# Side-chain swaps in a minibinder against a Comamonas DUF3168 protein

The starting design is a helical minibinder of 82 residues, and its target is a DUF3168 domain-containing protein from Comamonas.

Target sequence: MEAILESTLKAICSRTFVTVAPSGTQTPFVVWQQTGGRDVSSWDNLPTKRHARVQISVWASTAMQAANIRAQIESTLRPQRSILCRPSAAHHMTYEPDTKLHGVQQVWEIWS

Starting design: SMDEVLRDLVRVFLDRKRRSGEPLPIDVDGLSEEEREEIFQEMRREFYEELAKSPDPLSDEEKEKMFFRIIDKVLRRWGRRQ

Here is the predicted structure of the unmutated complex.
Amino acid sequence: MEAILESTLKAICSRTFVTVAPSGTQTPFVVWQQTGGRDVSSWDNLPTKRHARVQISVWASTAMQAANIRAQIESTLRPQRSILCRPSAAHHMTYEPDTKLHGVQQVWEIWS
Amino acid sequence: SMDEVLRDLVRVFLDRKRRSGEPLPIDVDGLSEEEREEIFQEMRREFYEELAKSPDPLSDEEKEKMFFRIIDKVLRRWGRRQ
């Protein structure tokens, strides 16, 4: 799941990071973090479907760029056949005044 | 879709106005869902008309500034109707 998600996000925005982006990272960039679900390293004796809840955050210098990248992410994740991806909630626009970055955040449910 | 992007920008515009305390030309909260949709479609139509007039491709920053001007213009026009 993680490798497929990361490669998919990097194809849309090359600056894709897990959990936290380095200080001073140029926009646009994407950060994703698992916030719940089964650990992908937890296995029975047999393969089972795994579930993850993942927050995906887009940061950009304009609100339109952030919104555009989020829309591209959704259009790429929804039709994925190797992993099932569905939004857990509506996305929301945000702004970080200290860095002057525009953000879009959305939680996804992913089954693999 | 671009429709979803433009709706996001309308929300950003309105949130910015609320935070600044600047009054809006109309009471957006008092509008029906049908009126809100009509206003959005007017904004959307003018956005695409302005894009079609541009001789060069616009950056995201230029498109955003253009759309914010359109939002302001359309809201003021609706305010004069009421």

The binder rests its first and third helices against the target. On helix 1, V5, L9 and V12 cover a largely nonpolar patch formed by target A63, M64, A67 and M93, while E4 and D8 reach target R70 and H91, respectively. On helix 3, D60, E61, K63 and E64 gather around the start of a target helix.

All structures and binding changes described here are computed, with no laboratory measurement behind them. Each trial applies one or more swaps to the parent sequence, meaning the best design so far.

## Trial 1: E64D

Binder E64 lies against target A63 and M64 and hydrogen-bonds to their backbone. Shortened to aspartate, it gives a design predicted to bind more weakly. D64 keeps those bonds and binder R16 gains one to target H102, but binder M2, E4 and V12 each lose some packing. The shorter reach may unsettle helix 1.

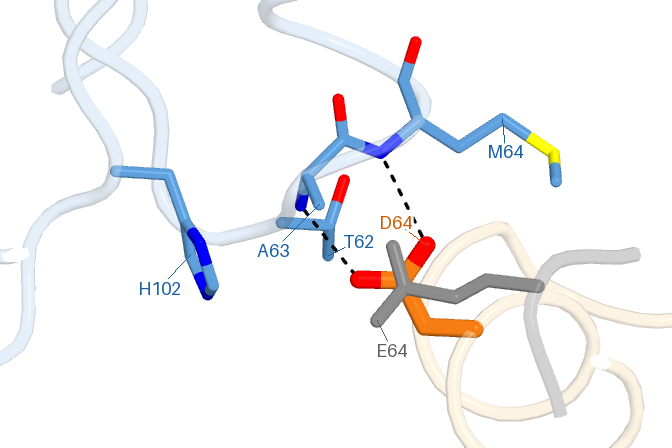
E64D, with the old side chain in gray, the new one in orange, and target T62, A63, M64 and H102 in blue. Here and below, any dashes link polar atoms that lie close in one sampled model; the text follows the consensus of the predictions, so the two can differ.

## Trial 2: V12A/R19A

On helix 1, V12 rests on target A63 and M93, while R19 has no lasting partner. The modelled interface deteriorates sharply. A12 only grazes target A63, M93 and H102, and A19 remains unengaged. Lost nonpolar packing probably contributes.

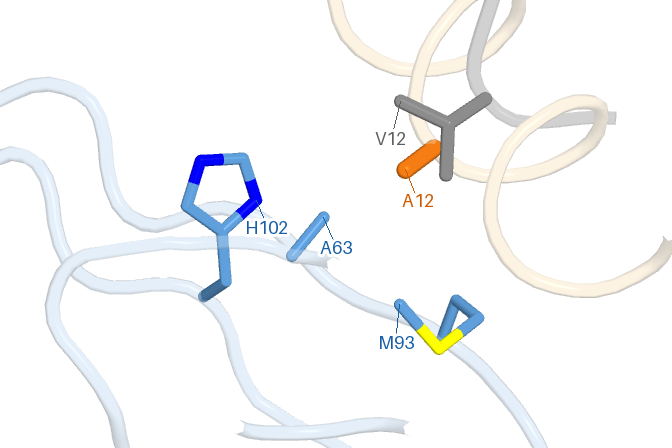
V12A beside target A63, M93 and H102.

## Trial 3: V12A

Here V12 alone is trimmed where it meets target A63 and M93. The variant is less likely to bind, by the model. Alanine scarcely reaches either residue, suggesting that valine fills useful space in this pose. The drop is smaller than in trial 2, which implicates R19A there, although the contacts do not explain why.

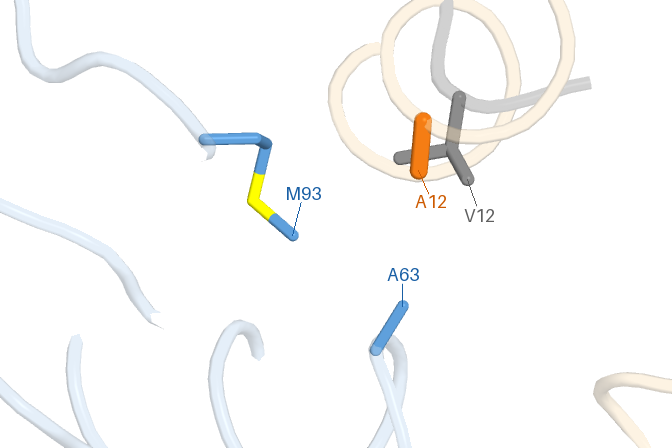
V12A with target A63 and M93.

## Trial 4: E4D/R16Q/S54A/D56S

Binder E4 forms a salt bridge with target R70, touches target H91 and sits near the like-charged target E74. Binder R16 brushes target H102, and loop residues S54 and D56 make no stable contact. Predicted binding is essentially unchanged, and the swaps are not kept. D4 disengages, while the other positions behave as before. The salt bridge seems dispensable, perhaps because repulsion from target E74 offsets it.

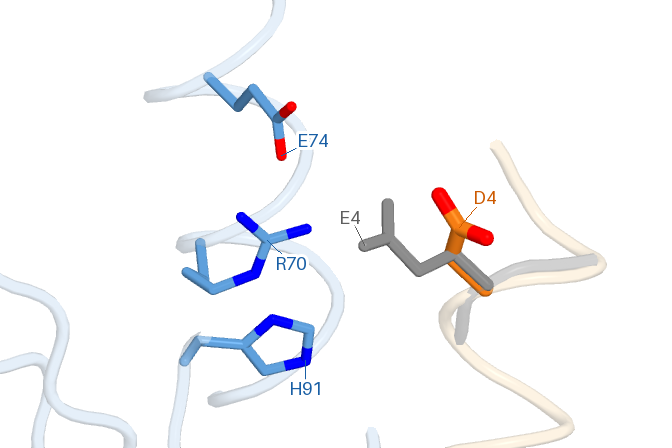
E4D near target R70, E74 and H91.

## Trial 5: V5I/L9A/R16Q/E61L

Binder V5 sits against target M64, A67 and N68, and L9 against target A63 and M64. Binder R16 skims target H102, and E61 meets target T62. The variant is predicted to bind far more weakly, and it cannot be placed reliably. Removing most of the leucine may hollow out the nonpolar contact, but no swap is isolated.

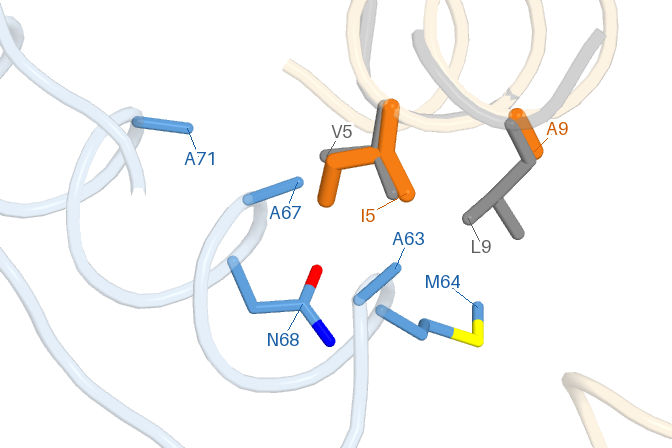
V5I and L9A overlaid on the parent pose, with target A63, M64, A67 and N68.

## Trial 6: E4K/E61W

Two binder glutamates change: E4, paired with target R70, and E61, next to target T62. By the model, binding becomes much less likely. No dependable arrangement emerges, so explanations are tentative. Lysine could repel target R70, or tryptophan could be too bulky beside target T62.

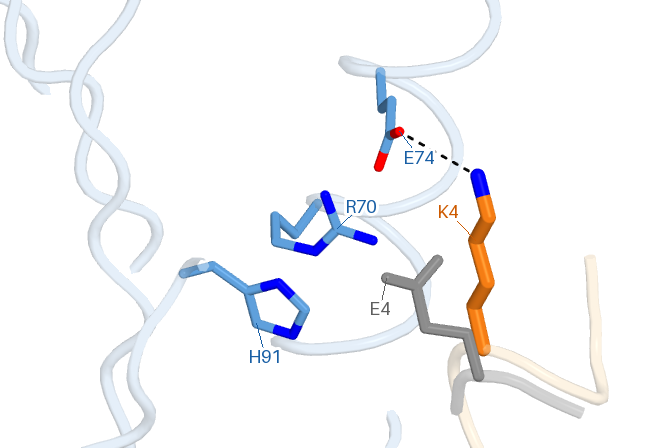
E4K with target R70, E74 and H91.

## Trial 7: R16G/K63E

Binder R16 makes only glancing contact with target H102, while K63 on helix 3 lies along target M64. The modelled interface deteriorates severely, leaving the binder's position uncertain. Glycine may destabilize helix 1, and the charge reversal adds another acid among binder D60, E61 and E64. Either could be responsible.

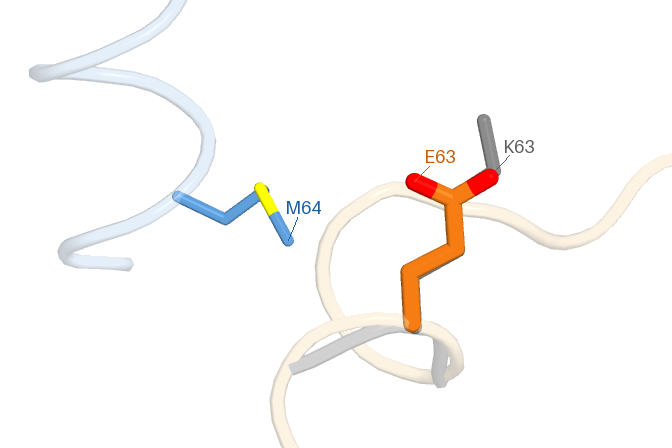
K63E next to target M64.

## Trial 8: V5E

Glutamate replaces the valine that nestles against target M64, A67 and N68. This single swap is predicted to weaken binding greatly, and the model finds no convincing placement. The likely reason is the cost of stripping water from a carboxylate against a mostly nonpolar surface.

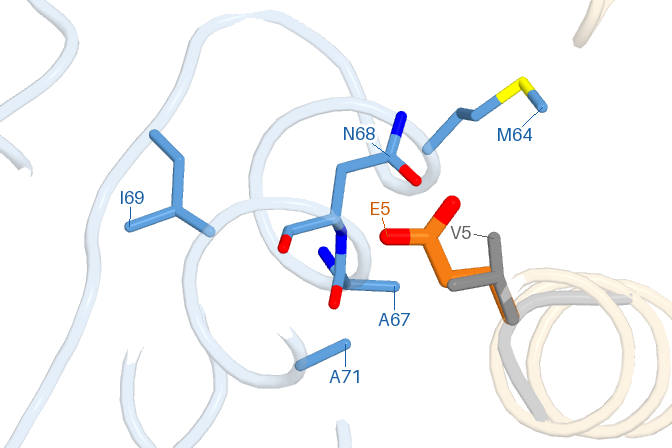
V5E overlaid on the parent pose, among target M64, A67, N68, I69 and A71.

## Trial 9: R16Y/E64G

Binder R16 is at the edge of target H102, and E64 hydrogen-bonds to the backbone of target A63 and M64. The variant is far less likely to bind, by the model, and has no settled pose. Backbone amides at the start of a helix lack their usual partners, and glycine has no side chain to satisfy them. That loss is a plausible cause, though the tyrosine may also matter.

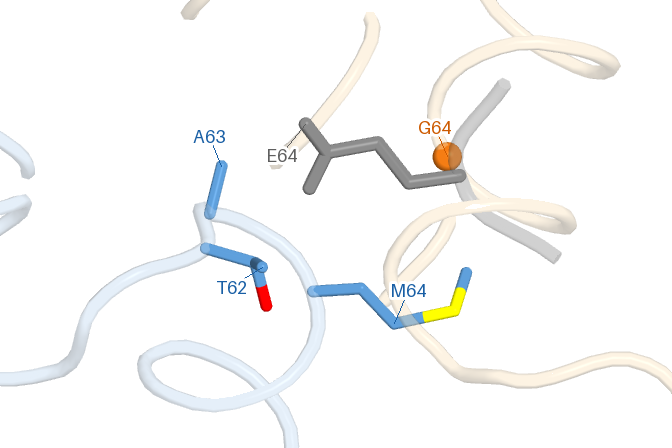
E64G beside target T62, A63 and M64.

## Trial 10: E46L

E46, on binder helix 2, has no persistent contact with the target. With leucine there, predicted binding stays about level, and the parent sequence is retained. L46 is equally unengaged, which probably explains the tolerance. Binder E64 loses its packing against target M64 at no evident cost.

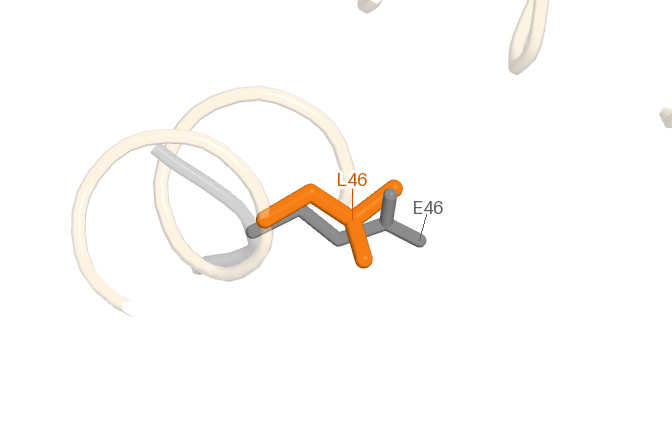
E46L, with no target residue close enough to be drawn.

## Trial 11: V5A/D8W

Binder V5 contacts target M64, A67 and N68, while D8 hydrogen-bonds to target H91 and leans on target M93. Much weaker binding is predicted, with no trustworthy pose. Alanine offers less nonpolar surface, and tryptophan puts a large ring in place of a small hydrogen-bond acceptor, so both may disturb the seating of helix 1.

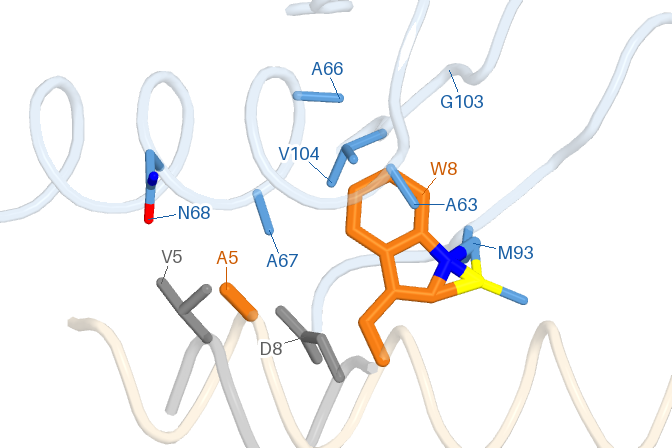
D8W and V5A with target residues including A63, A67, N68 and M93.

## Trial 12: E4Y/D8Y/K63M/E64F

Four charged binder residues become neutral. E4 pairs with target R70, D8 bonds to target H91, K63 touches target M64, and E64 holds the backbone of target A63 and M64. The modelled interface deteriorates greatly, and its contacts can no longer be assigned. The added hydrophobic bulk apparently cannot stand in for the polar interactions, though the individual effects are unknown.

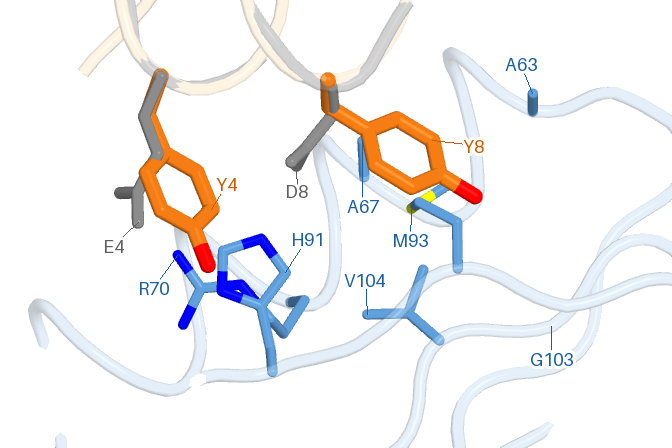
E4Y and D8Y overlaid on the parent pose, near target A67, R70, H91 and M93.

## Trial 13: V12I/F47G/D60N/E64S

Binder V12 covers target A63 and M93, and F47 on helix 2 just reaches target M64. D60 touches target Q65 and bonds to target N68, while E64 bonds to the target backbone. The model makes this variant much less likely to bind and cannot position it with confidence. Glycine at 47 may loosen the binder's own fold, and serine may be too short to replace E64.

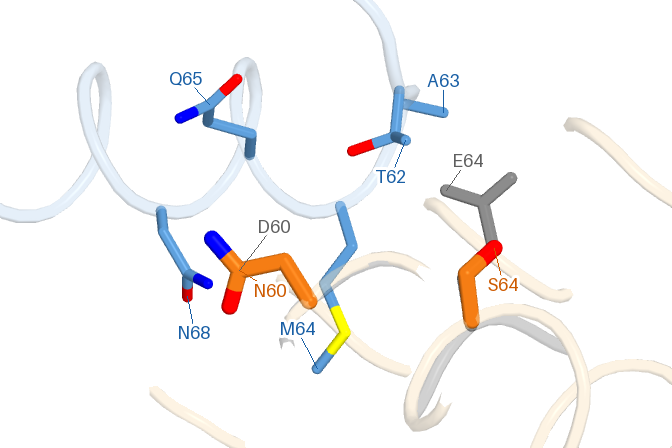
D60N and E64S overlaid on the parent pose, with target T62, A63, M64, Q65 and N68.

## Trial 14: V12A/S20L

The parent sequence is still the starting design, in which V12 meets target A63 and M93 and S20, farther along helix 1, has no regular partner. The variant is predicted to bind more tightly and becomes the parent sequence.

L20 settles against target Y95 and P97, and the pose shifts. Binder A12 and R11 touch target M93, while D15 meets target T94 and hydrogen-bonds to the backbone of target Y95. Binder E4 loses its salt bridge, and M2 leaves target M64. Because V12A alone is unfavorable in trial 3, the gain points to S20L, whose nonpolar side chain probably suits the tyrosine and proline rings. Whether alanine helps in the shifted pose is untested.

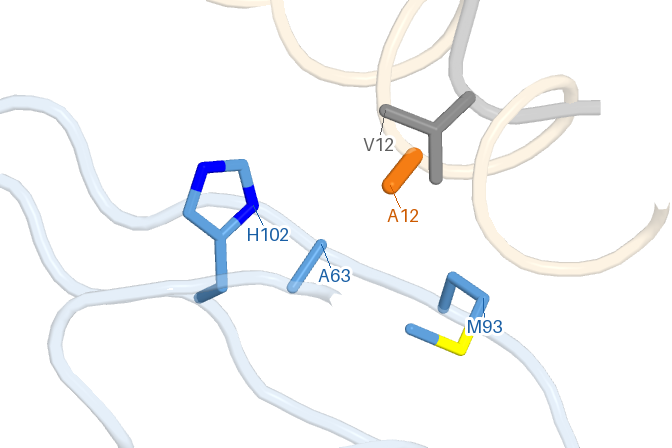
V12A shown against target A63, M93 and H102.

## Trial 15: V5A/L9K

In the new parent sequence, V5 touches target M64, and L9 touches target A63 and M64. Predicted binding falls steeply, and no clear pose remains. Shrinking one side chain and charging the other probably spoils the nonpolar patch, a loss for which binder L20 does not appear to compensate.

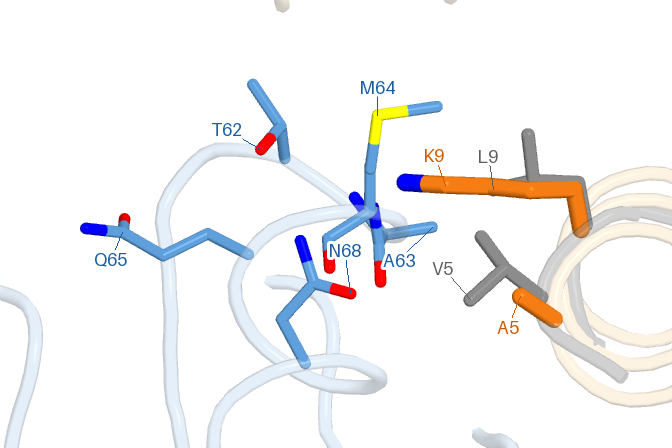
L9K and V5A overlaid on the parent pose, beside target T62, A63, M64, Q65 and N68.

## Trial 16: D15E

Binder D15, which contacts target T94 and bonds to the backbone of target Y95, grows by one methylene group. The modelled interface improves, and the swap is carried forward. E15 still touches target T94 but gives up the backbone bond. Binder R16 now rests on target H102, and R19 exchanges a hydrogen bond to target T94 for a salt bridge with target E96. The benefit may therefore come indirectly, through these neighbors.

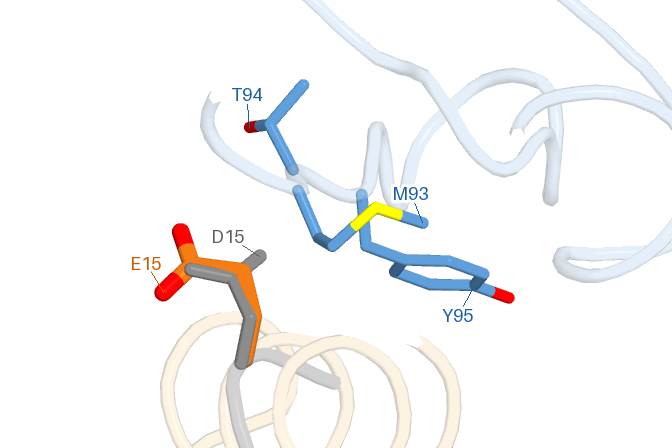
D15E alongside target M93, T94 and Y95.

## Trial 17: D8P/L9F/R19Q/E61A

Binder D8 engages target H91 and M93, L9 covers target A63 and M64, R19 spans target Y95, E96 and P97, and E61 touches target T62. Binding is far less likely, by the model, which offers no reliable geometry. Proline is a natural suspect, since it disrupts helices and cannot keep the side-chain bond to target H91, but the other swaps may share the blame.

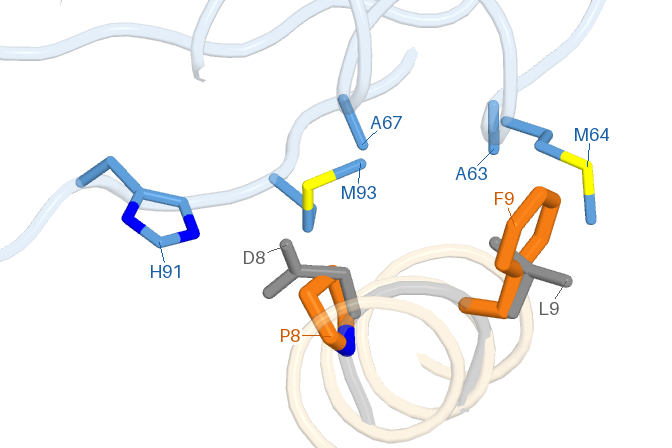
D8P and L9F overlaid on the parent pose, with target A63, M64, A67, H91 and M93.

## Trial 18: R19A/E64D/K65E/M66V

Binder R19 lies over target Y95 and P97, bonds to the backbone of the former and pairs with target E96. E64 touches target T62 and A63 and bonds to the backbone of target A63 and M64. Binder K65 and M66 make no consistent contact. Tighter binding is predicted, and all four swaps are kept.

A19 retains the packing without the polar links, D64 preserves the glutamate's contacts, and E65 and V66 remain unengaged. Binder D8 gains a salt bridge with target R70, D60 reaches target T62, and E15 meets target M93 as A12 leaves it. E64D and R19A both appear in earlier unfavorable variants, so the shifted pose or the accompanying swaps may alter their effects. No single swap can be credited.

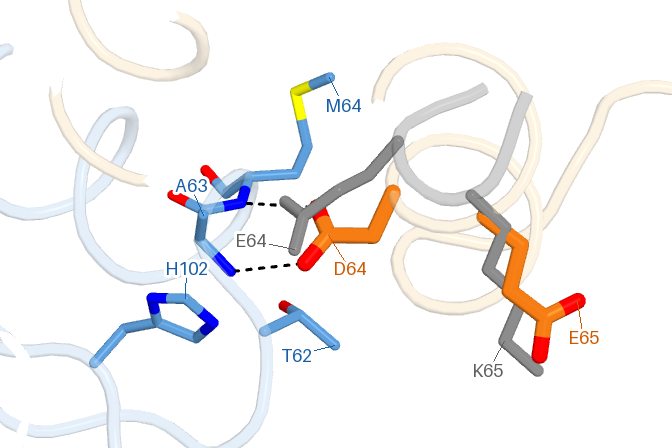
E64D and K65E with target T62, A63, M64 and H102.

## The final design and what the target favors

The best design comes from trial 18 and carries V12A/D15E/R19A/S20L/E64D/K65E/M66V. It is predicted to bind far more tightly than the starting design, with a confidently modelled interface.

Final sequence: SMDEVLRDLVRAFLERKRALGEPLPIDVDGLSEEEREEIFQEMRREFYEELAKSPDPLSDEEKDEVFFRIIDKVLRRWGRRQ

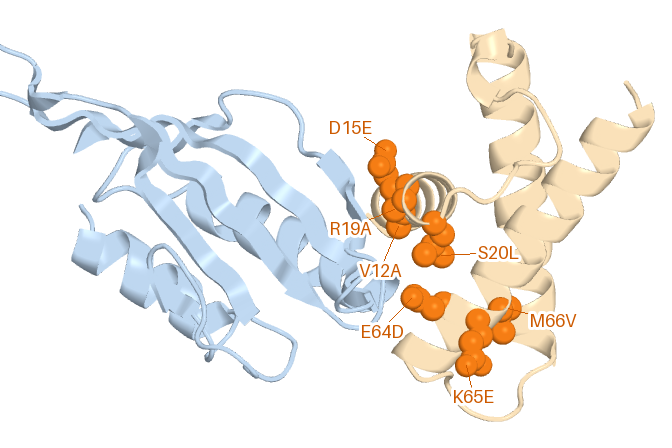
The whole final complex, with the target in pale blue, the binder in pale orange and side chains that differ from the start as orange spheres.

The predictions favor a first helix that bridges two nonpolar sites. Binder V5 and L9 lie along the target helix from A63 to N68, while a leucine at 20, with A19 beside it, covers target Y95 and P97. Between these sites, a compact acid at binder position 8 engages target R70 and H91, and glutamate is preferred to aspartate at 15, next to target M93 and T94. Binder R11 adds packing on target M93, and R16 on target Y95 and H102.

On helix 3, the favored designs keep a carboxylate at 64 to accept hydrogen bonds from the backbone of target A63 and M64, with binder D60, E61, K63 and F68 packed around it. The preferred side-chain size at binder positions 12, 19 and 64 appears to depend on context, whereas position 46 and the salt bridge from E4 seem to matter little.

The clearest thing to avoid is an acid at binder position 5. On the less direct evidence of combined swaps, the predictions also disfavor shrinking or charging L9, aromatic residues or proline at 8, charge reversal at 4 or 63, glycine within the helices, and loss of the acid at 64.